# Nanobody mutations at the interface with an anti-sigma factor antagonist

The target is an anti-sigma factor antagonist from Bacteroidaceae.

Target sequence: MEIKIENTGDRIVVSLIGRLDTITVGELEQQVLPLLKAGTDMLFDCNGLEYISSSGLRLILLAHKKLSASEGRLALSNVAPSIKSIFDMTGFTSLLNFE

Starting nanobody, numbered sequentially rather than by an antibody scheme: EVQLQESGGGLVQAGGSLRLSCAASGSGPRIVWAGWYRQAPGKQREVVAVILEGNLHLYVDSVKGRFTISRDNAKNTVYLQMNSLKPEDTAVYYCNVITQNPYLTVEWGKGTLVTVSS

Here is the predicted structure of the unmutated complex.
């Protein structure tokens, strides 16, 4: 899995490329957690995201909860239909912000 | 395959309490996530609360402080404790569970009606 992080001044963009699973979720968590400061506007760009496991879903919801609780925001973009279907099936779509 | 049975719904006065239960039966993969959802007449189904692996809880803002999701792994049962009920909480409540083996699958219950009278 490849993770690219860009701070544009207004927003932190985290590009996810490959598989977000039990093997890779720890690396993403280590890079993202320090960035979950109060008021942070974060975007997960999912253009290259091919697969997500239950541990990956958990990390996304955890980041969403932390940012929402601290006057920040998490959004997701470019979610492929196969990945979006997982969010729809799990009922998580209405908890998350999509752009 | 996992089968779900909700119970605990009924008629209650505003300010009252109910506890919903969602019993999972059958031989299947480990349940990694569970949730409660509701659908009021004429509205779309909405999330109420979810409980994730590692005891991570999320609630919709309208129920925070009033509702508590929990689970009992020994009984394979997920609960929704609903306190300080309001007429706008009136809906059919559904539970679901998410299992993984090796792919994520979602199982839905049939629903239990909660009616809160003013």
């Amino acid at each position: 899995m490849e993770i690219k992080i860009e701070n544009t001044g207004d927003r932190i963009v985290v590009s996810l490329i490959g598989r977000l699973d039990t093997i890779t979720v720890g690396e993403l968590e280590q890079q993202v957690l320090p960035l979950l400061k109060a008021g942070t506007d974060m975007l997960f760009d999912c253009n290259g995201l091919e697969y997500i496991s239950s541990s990956g879903l958990r990390l996304i919801l955890l980041a969403h909860k932390k940012l929402s609780a601290s006057e920040g925001r998490l959004a997701l973009s470019n979610v492929a239909p196969s990945i979006k279907s997982i969010f729809d099936m799990t009922g998580f779509t209405s908890l998350l912000n999509f752009e | 395959e996992v089968q779900l049975q909700e119970s605990g719904g009924g008629l209650v006065q505003a300010g009252g309490s109910l506890r919903l239960s969602c019993a999972a039966s059958g031989s299947g993969p480990r349940i990694v996530w569970a949730g409660w959802y509701r659908q009021a007449p004429g509205k779309q189904r909405e999330v109420v609360a979810v409980i994730l692996e590692g005891n991570l809880h999320l609630y919709v803002d309208s129920v925070k402080g009033r509702f508590t999701i929990s689970r009992d792994n020994a009984k394979n049962t997920v609960y929704l404790q609903m306190n300080s009920l309001k007429p706008e909480d009136t809906a059919v409540y559904y539970c679901n569970v998410i299992t993984q083996n090796p792919y994520l699958t979602v199982e839905w219950g049939k629903g239990t009606l909660v009616t809160v009278s003013s």

Every structure and outcome here reflects how a prediction model sees the interface, and none is a laboratory measurement.

## CDR3 and CDR2 along the target's helices

The first variant is I98A/L104V, in the binder's CDR3, where I98 rests on target T90 and L104 on target S54. Predicted affinity is about the same, so the starting design stays. A98 has no stable contact and V104 only grazes target S54 and M89. Binder W33 now reaches T90, which may compensate.

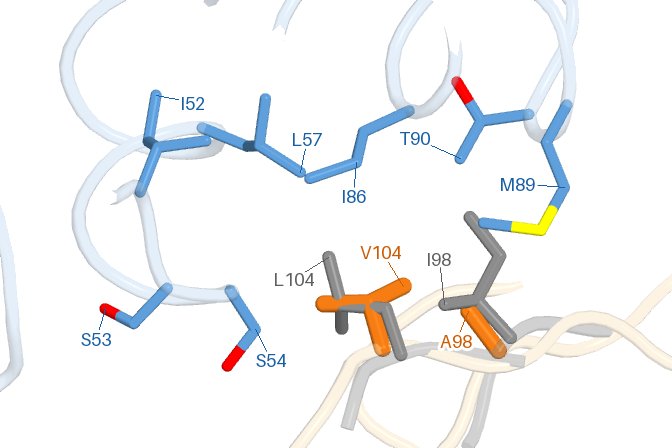
I98A/L104V near target S54, M89 and T90, with old side chains gray, new ones orange and target residues blue. Dashes in these pictures mark polar contacts in a single prediction; only those that persist from model to model count as bonds in the text.

L56Y/I98V changes the CDR2 leucine lying against target L62 and the isoleucine on target T90. The pair is predicted to impair binding and is dropped. The model cannot place this binder reliably, so no contacts explain the result.

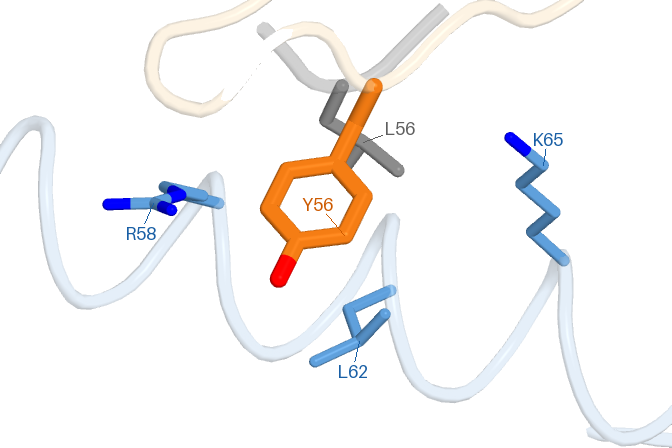
L56Y beside target R58, L62 and K65.

In CDR2, L52V/G54Y replaces a leucine touching target R58 and L61 and a glycine that just brushes R58. The predicted effect is neutral, and neither mutation is kept. V52 holds R58 but loses L61, while Y54 leans on R58 and hydrogen-bonds to it through its own backbone. Gain and loss may cancel.

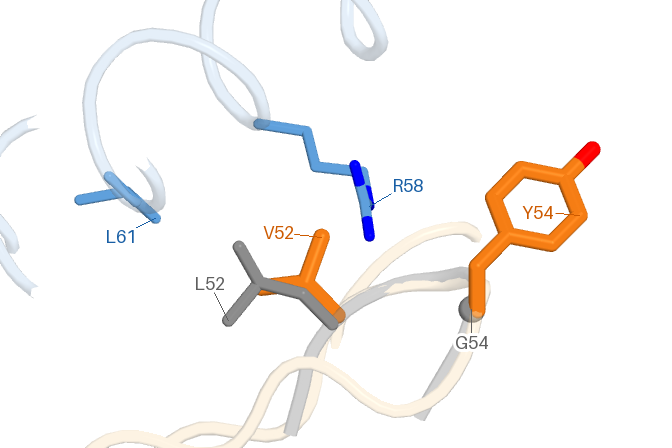
L52V/G54Y with target R58 and L61.

L58F/I98F puts aromatic rings where binder L58 meets target K65 and I98 meets target T90. By the model, binding is about as likely as before, and the variant is set aside. F58 contacts target H64 and L95 instead, and F98 stays on T90, joined by binder W33. Contacts lost elsewhere, with target G91 and S54, may offset these.

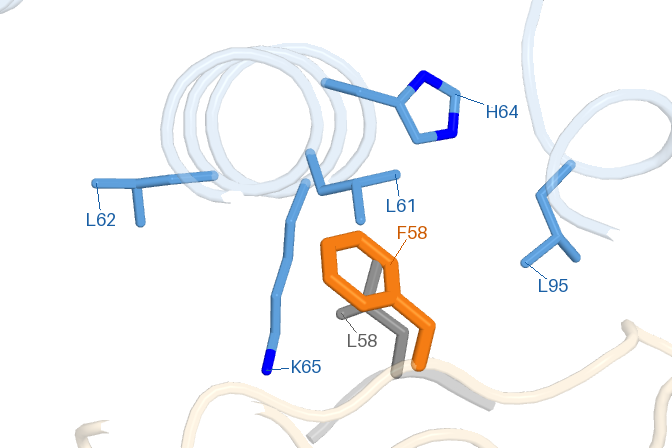
L58F among target H64, K65 and L95.

V106F enlarges a CDR3 residue that sits on target M89. Predicted binding hardly moves, so valine stays. The ring covers target M89 and T90, and binder L58 gains target L95, but framework Y37 loses target G91. There seems to be room here, with little reward for filling it.

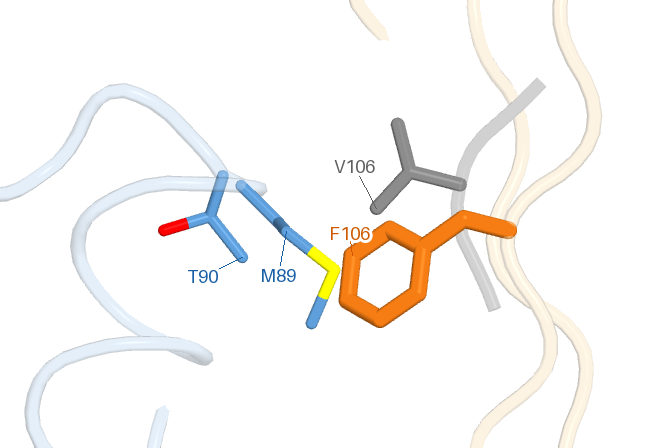
V106F beside target M89 and T90.

## CDR1 and CDR2 around target L61 and L62

L56Y now comes alone, replacing the leucine against target L62. It is predicted to bind worse than the starting design and is dropped. Again the model finds no dependable placement. The tyrosine is thus harmful by itself and could account for the earlier result with I98V.

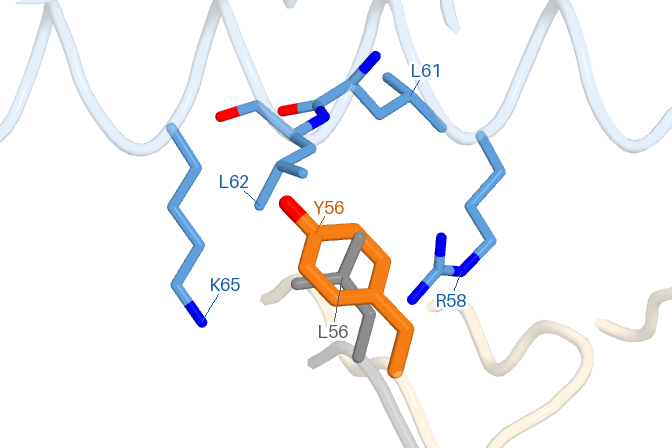
L56Y with target R58, L61, L62 and K65.

W33K swaps out the CDR1 tryptophan that spans target S54, L57, L61 and F92. The predicted effect is negative, and lysine is not kept. The complex is too uncertain to read contacts from, but burying a charge against this largely hydrophobic patch is plausibly costly.

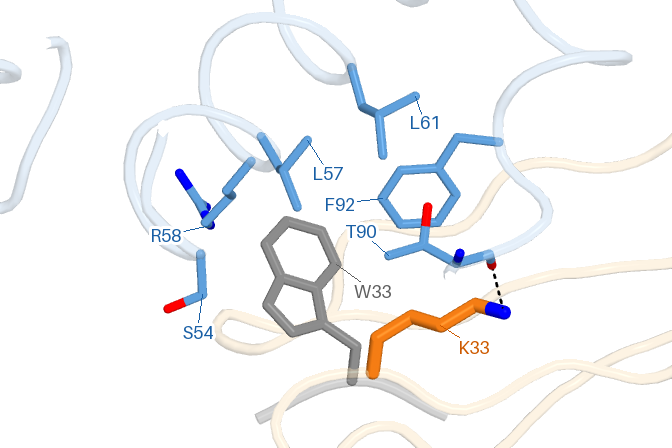
W33K facing target S54, L57, L61 and F92.

L56W puts tryptophan in place of the leucine on target L62. Predicted affinity is lower, so leucine remains. W56 touches target L61, L62 and K65, yet binder L52 loses L61 and binder Q100 loses its hydrogen bond to the backbone of target S54. Taken with the tyrosine result, this suggests that a large ring here disturbs how the rest of the binder sits.

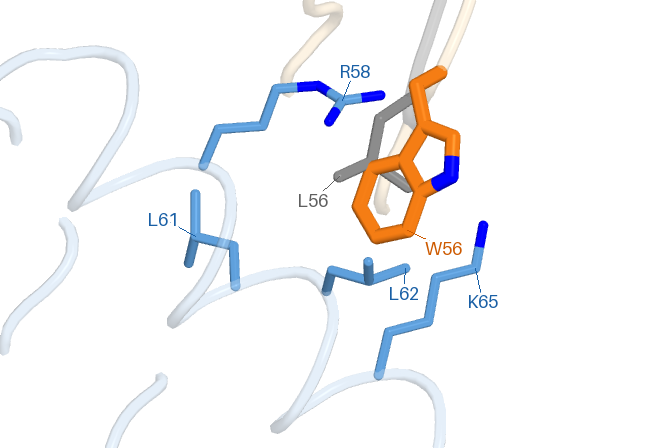
L56W against target L61, L62 and K65.

## The CDR3 tip and the patch around target F92

P102V/L104I alters a binder proline that skims target Y51 and the leucine on target S54. The variant is predicted to bind about as well as the starting design and is not adopted. V102 remains at the fringe of Y51, and I104 contacts target S53 instead, probably an even trade.

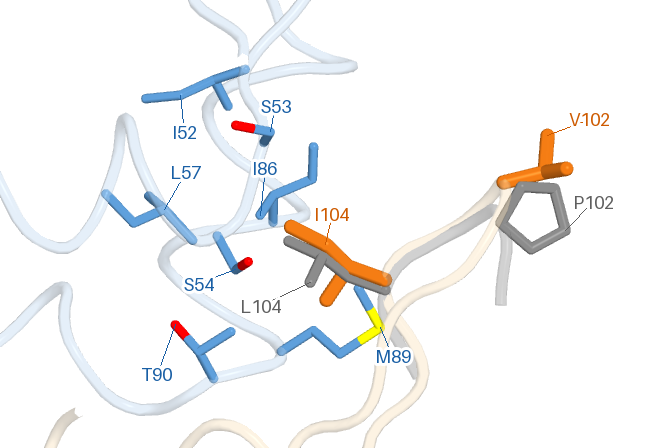
P102V/L104I near target I52, S53 and S54.

W33I/H57S changes the tryptophan over target S54, L57, L61 and F92, along with a CDR2 histidine whose backbone hydrogen-bonds to target K65. This is predicted to improve binding and becomes the best design so far. I33 touches target T90, and S57 keeps the backbone bond. Binder V47 gains target G91, and binder L58 gains target H64 and L95. A smaller residue at 33 that is still hydrophobic may let neighboring surfaces settle closer, though neither mutation can be credited separately.

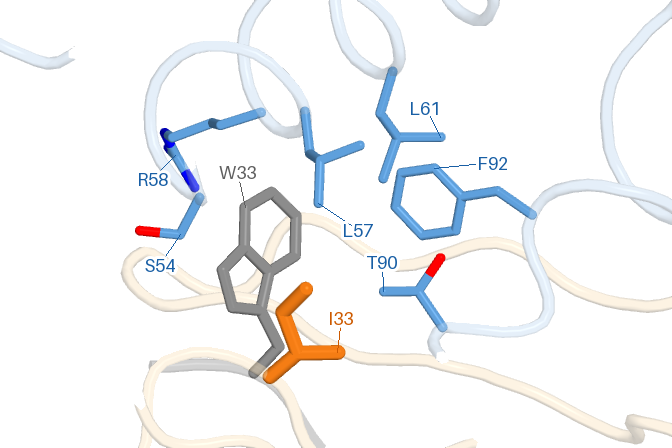
W33I among target L57, L61, T90 and F92.

## CDR3 at target Y51 and S54

On the W33I/H57S background, Q100D replaces a glutamine that touches target S53 and hydrogen-bonds to target Y51 and to both the side chain and backbone of S54. Predicted affinity is far higher, making this the best design so far. D100 gives up Y51 and S53 but nestles against S54, bonding to its side chain and backbone. Binder V32 and I33 gain target R58 and binder L52 gains target L62, while some contacts with target G91 and L95 lapse. S54 lies at the start of a helix, where exposed backbone NH groups suit a carboxylate, so aspartate may act as a cap.

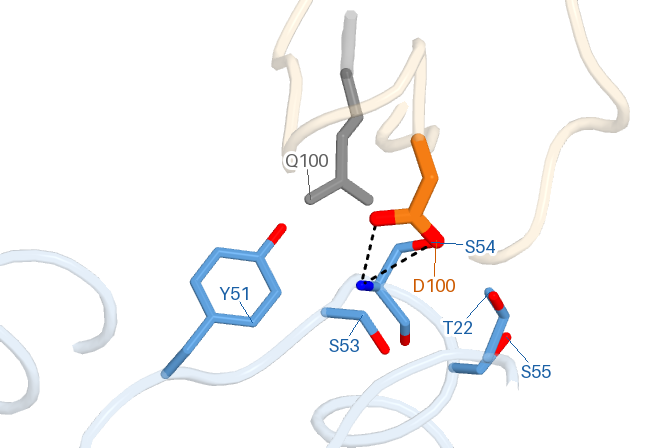
Q100D beside target Y51, S53, S54 and S55.

With Q100D carried forward, Y103D replaces the binder tyrosine resting on target Y51. The variant is less likely to bind, by the model, and is dropped. D103 finds no lasting partner and the binder shifts: its I33 leaves target L57 and R58 for T90, and its Y37 bonds to the backbone of target G91. Contact with Y51 may help hold the binder's orientation.

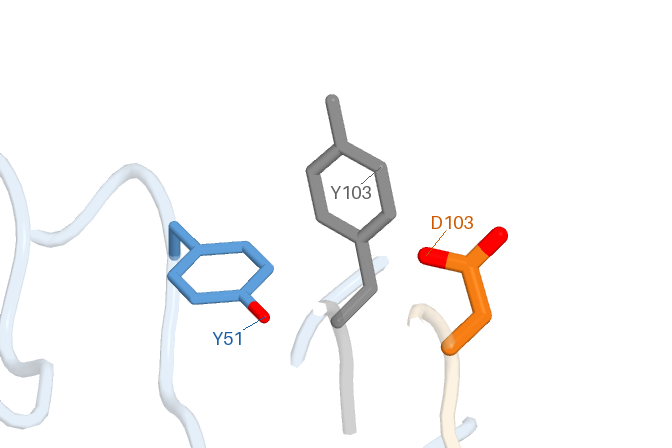
Y103D next to target Y51.

D100L substitutes a nonpolar side chain for the aspartate bonded to target S54. It is predicted to bind far worse, so aspartate stays. L100 only grazes target S54 and S55. Binder Y103 and L104 both lose hold of target Y51, and I33 loses target R58. Leucine's side chain cannot form hydrogen bonds, which probably leaves the loop unanchored.

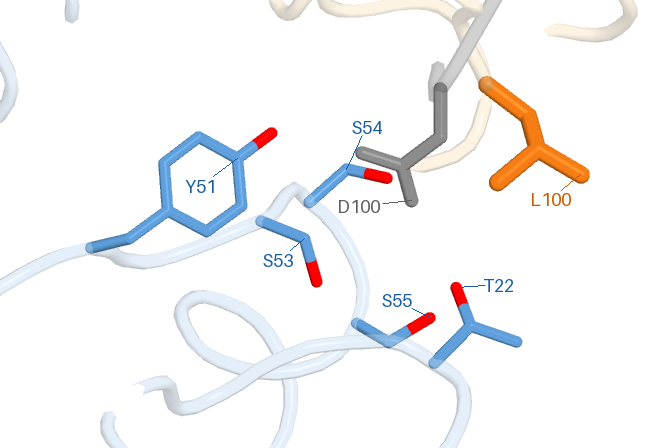
D100L near target Y51, S54 and S55.

D100T puts a small, neutral polar residue in place of the same S54-bonded aspartate. The predicted effect is negative, and threonine is not kept. T100 scarcely reaches S54, and the contacts of binder Y103 and L104 with target Y51 again disappear. The backbone of binder T99 picks up a bond to S54, but a hydroxyl at 100 apparently cannot stand in for the carboxylate.

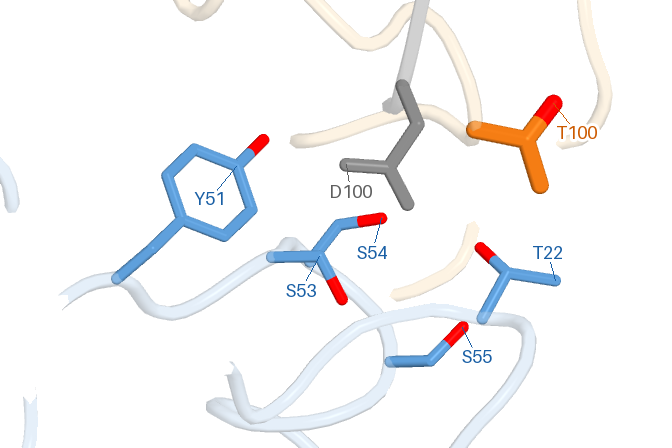
D100T near target Y51, S53 and S54.

Y103R exchanges the tyrosine on target Y51 for a long, positively charged side chain. Predicted affinity is essentially unchanged, and tyrosine stays. R103 still lies against Y51, although it comes close to the like charge of target R19. Unlike aspartate, arginine seems to have the reach and flat surface to preserve this contact.

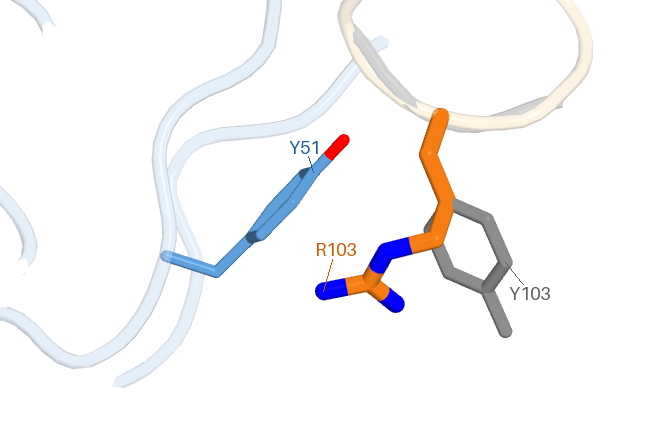
Y103R next to target Y51.

T99L changes a CDR3 threonine that has only glancing contact with target S54. It is predicted to impair binding severely and is discarded. The backbone of L99 bonds to S54 and that of binder P102 to target Y51, but D100 loses its hydrogen bonds to S54, and binder E53 loses its backbone bond to target R58. Leucine probably reshapes the loop and pulls the aspartate out of position.

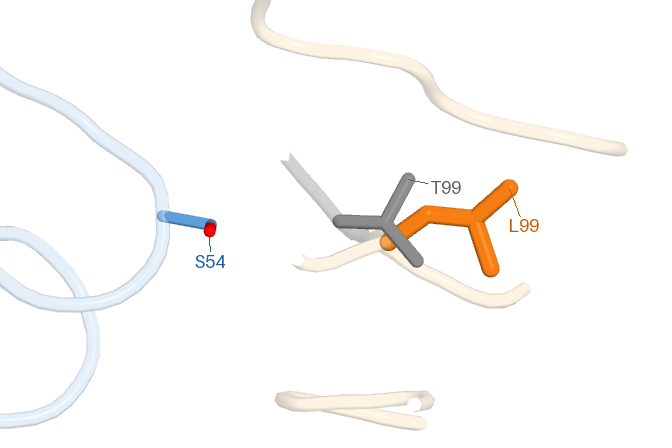
T99L beside target S54.

## The whole interface

The best design overall is W33I/H57S/Q100D, predicted to bind far better than the starting nanobody, with a confidently modelled interface.

Its sequence: EVQLQESGGGLVQAGGSLRLSCAASGSGPRIVIAGWYRQAPGKQREVVAVILEGNLSLYVDSVKGRFTISRDNAKNTVYLQMNSLKPEDTAVYYCNVITDNPYLTVEWGKGTLVTVSS

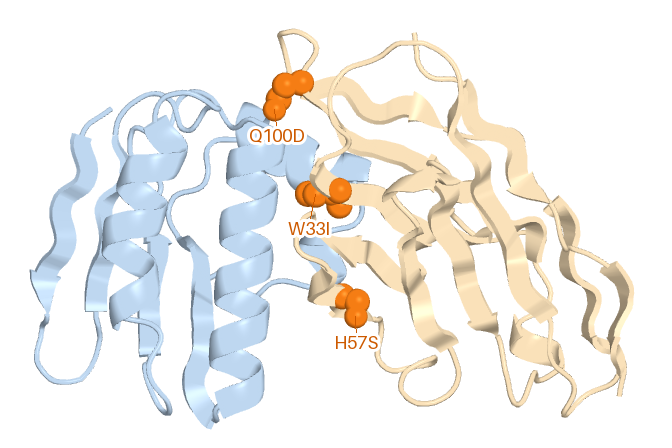
The whole complex, with the target pale blue, the binder pale orange and the side chains of W33I/H57S/Q100D as orange spheres.

The predictions favor, above all, aspartate at binder position 100, hydrogen-bonded to target S54. It outperforms glutamine, threonine and leucine. Its neighbors appear to support it: threonine is strongly preferred to leucine at 99, position 103 needs a side chain able to lie against target Y51, such as tyrosine or arginine, and the backbone of L104 bonds to that same target residue.

Along the target's helices, the favored surface is mostly aliphatic. Binder I33, adopted together with S57, meets target L57, R58 and F92, while binder leucines 52, 56 and 58 cover target L61, L62 and K65. The backbones of binder E53 and S57 bond to target R58 and K65, respectively, and framework Y37 bonds to the backbone of target T90.

The predictions argue against lysine at binder position 33, large aromatics at 56, aspartate at 103, and changes that cost D100 its hydrogen bonds. In the combinations tried, adding rings at 54, 58, 98 or 106 brings no predicted gain.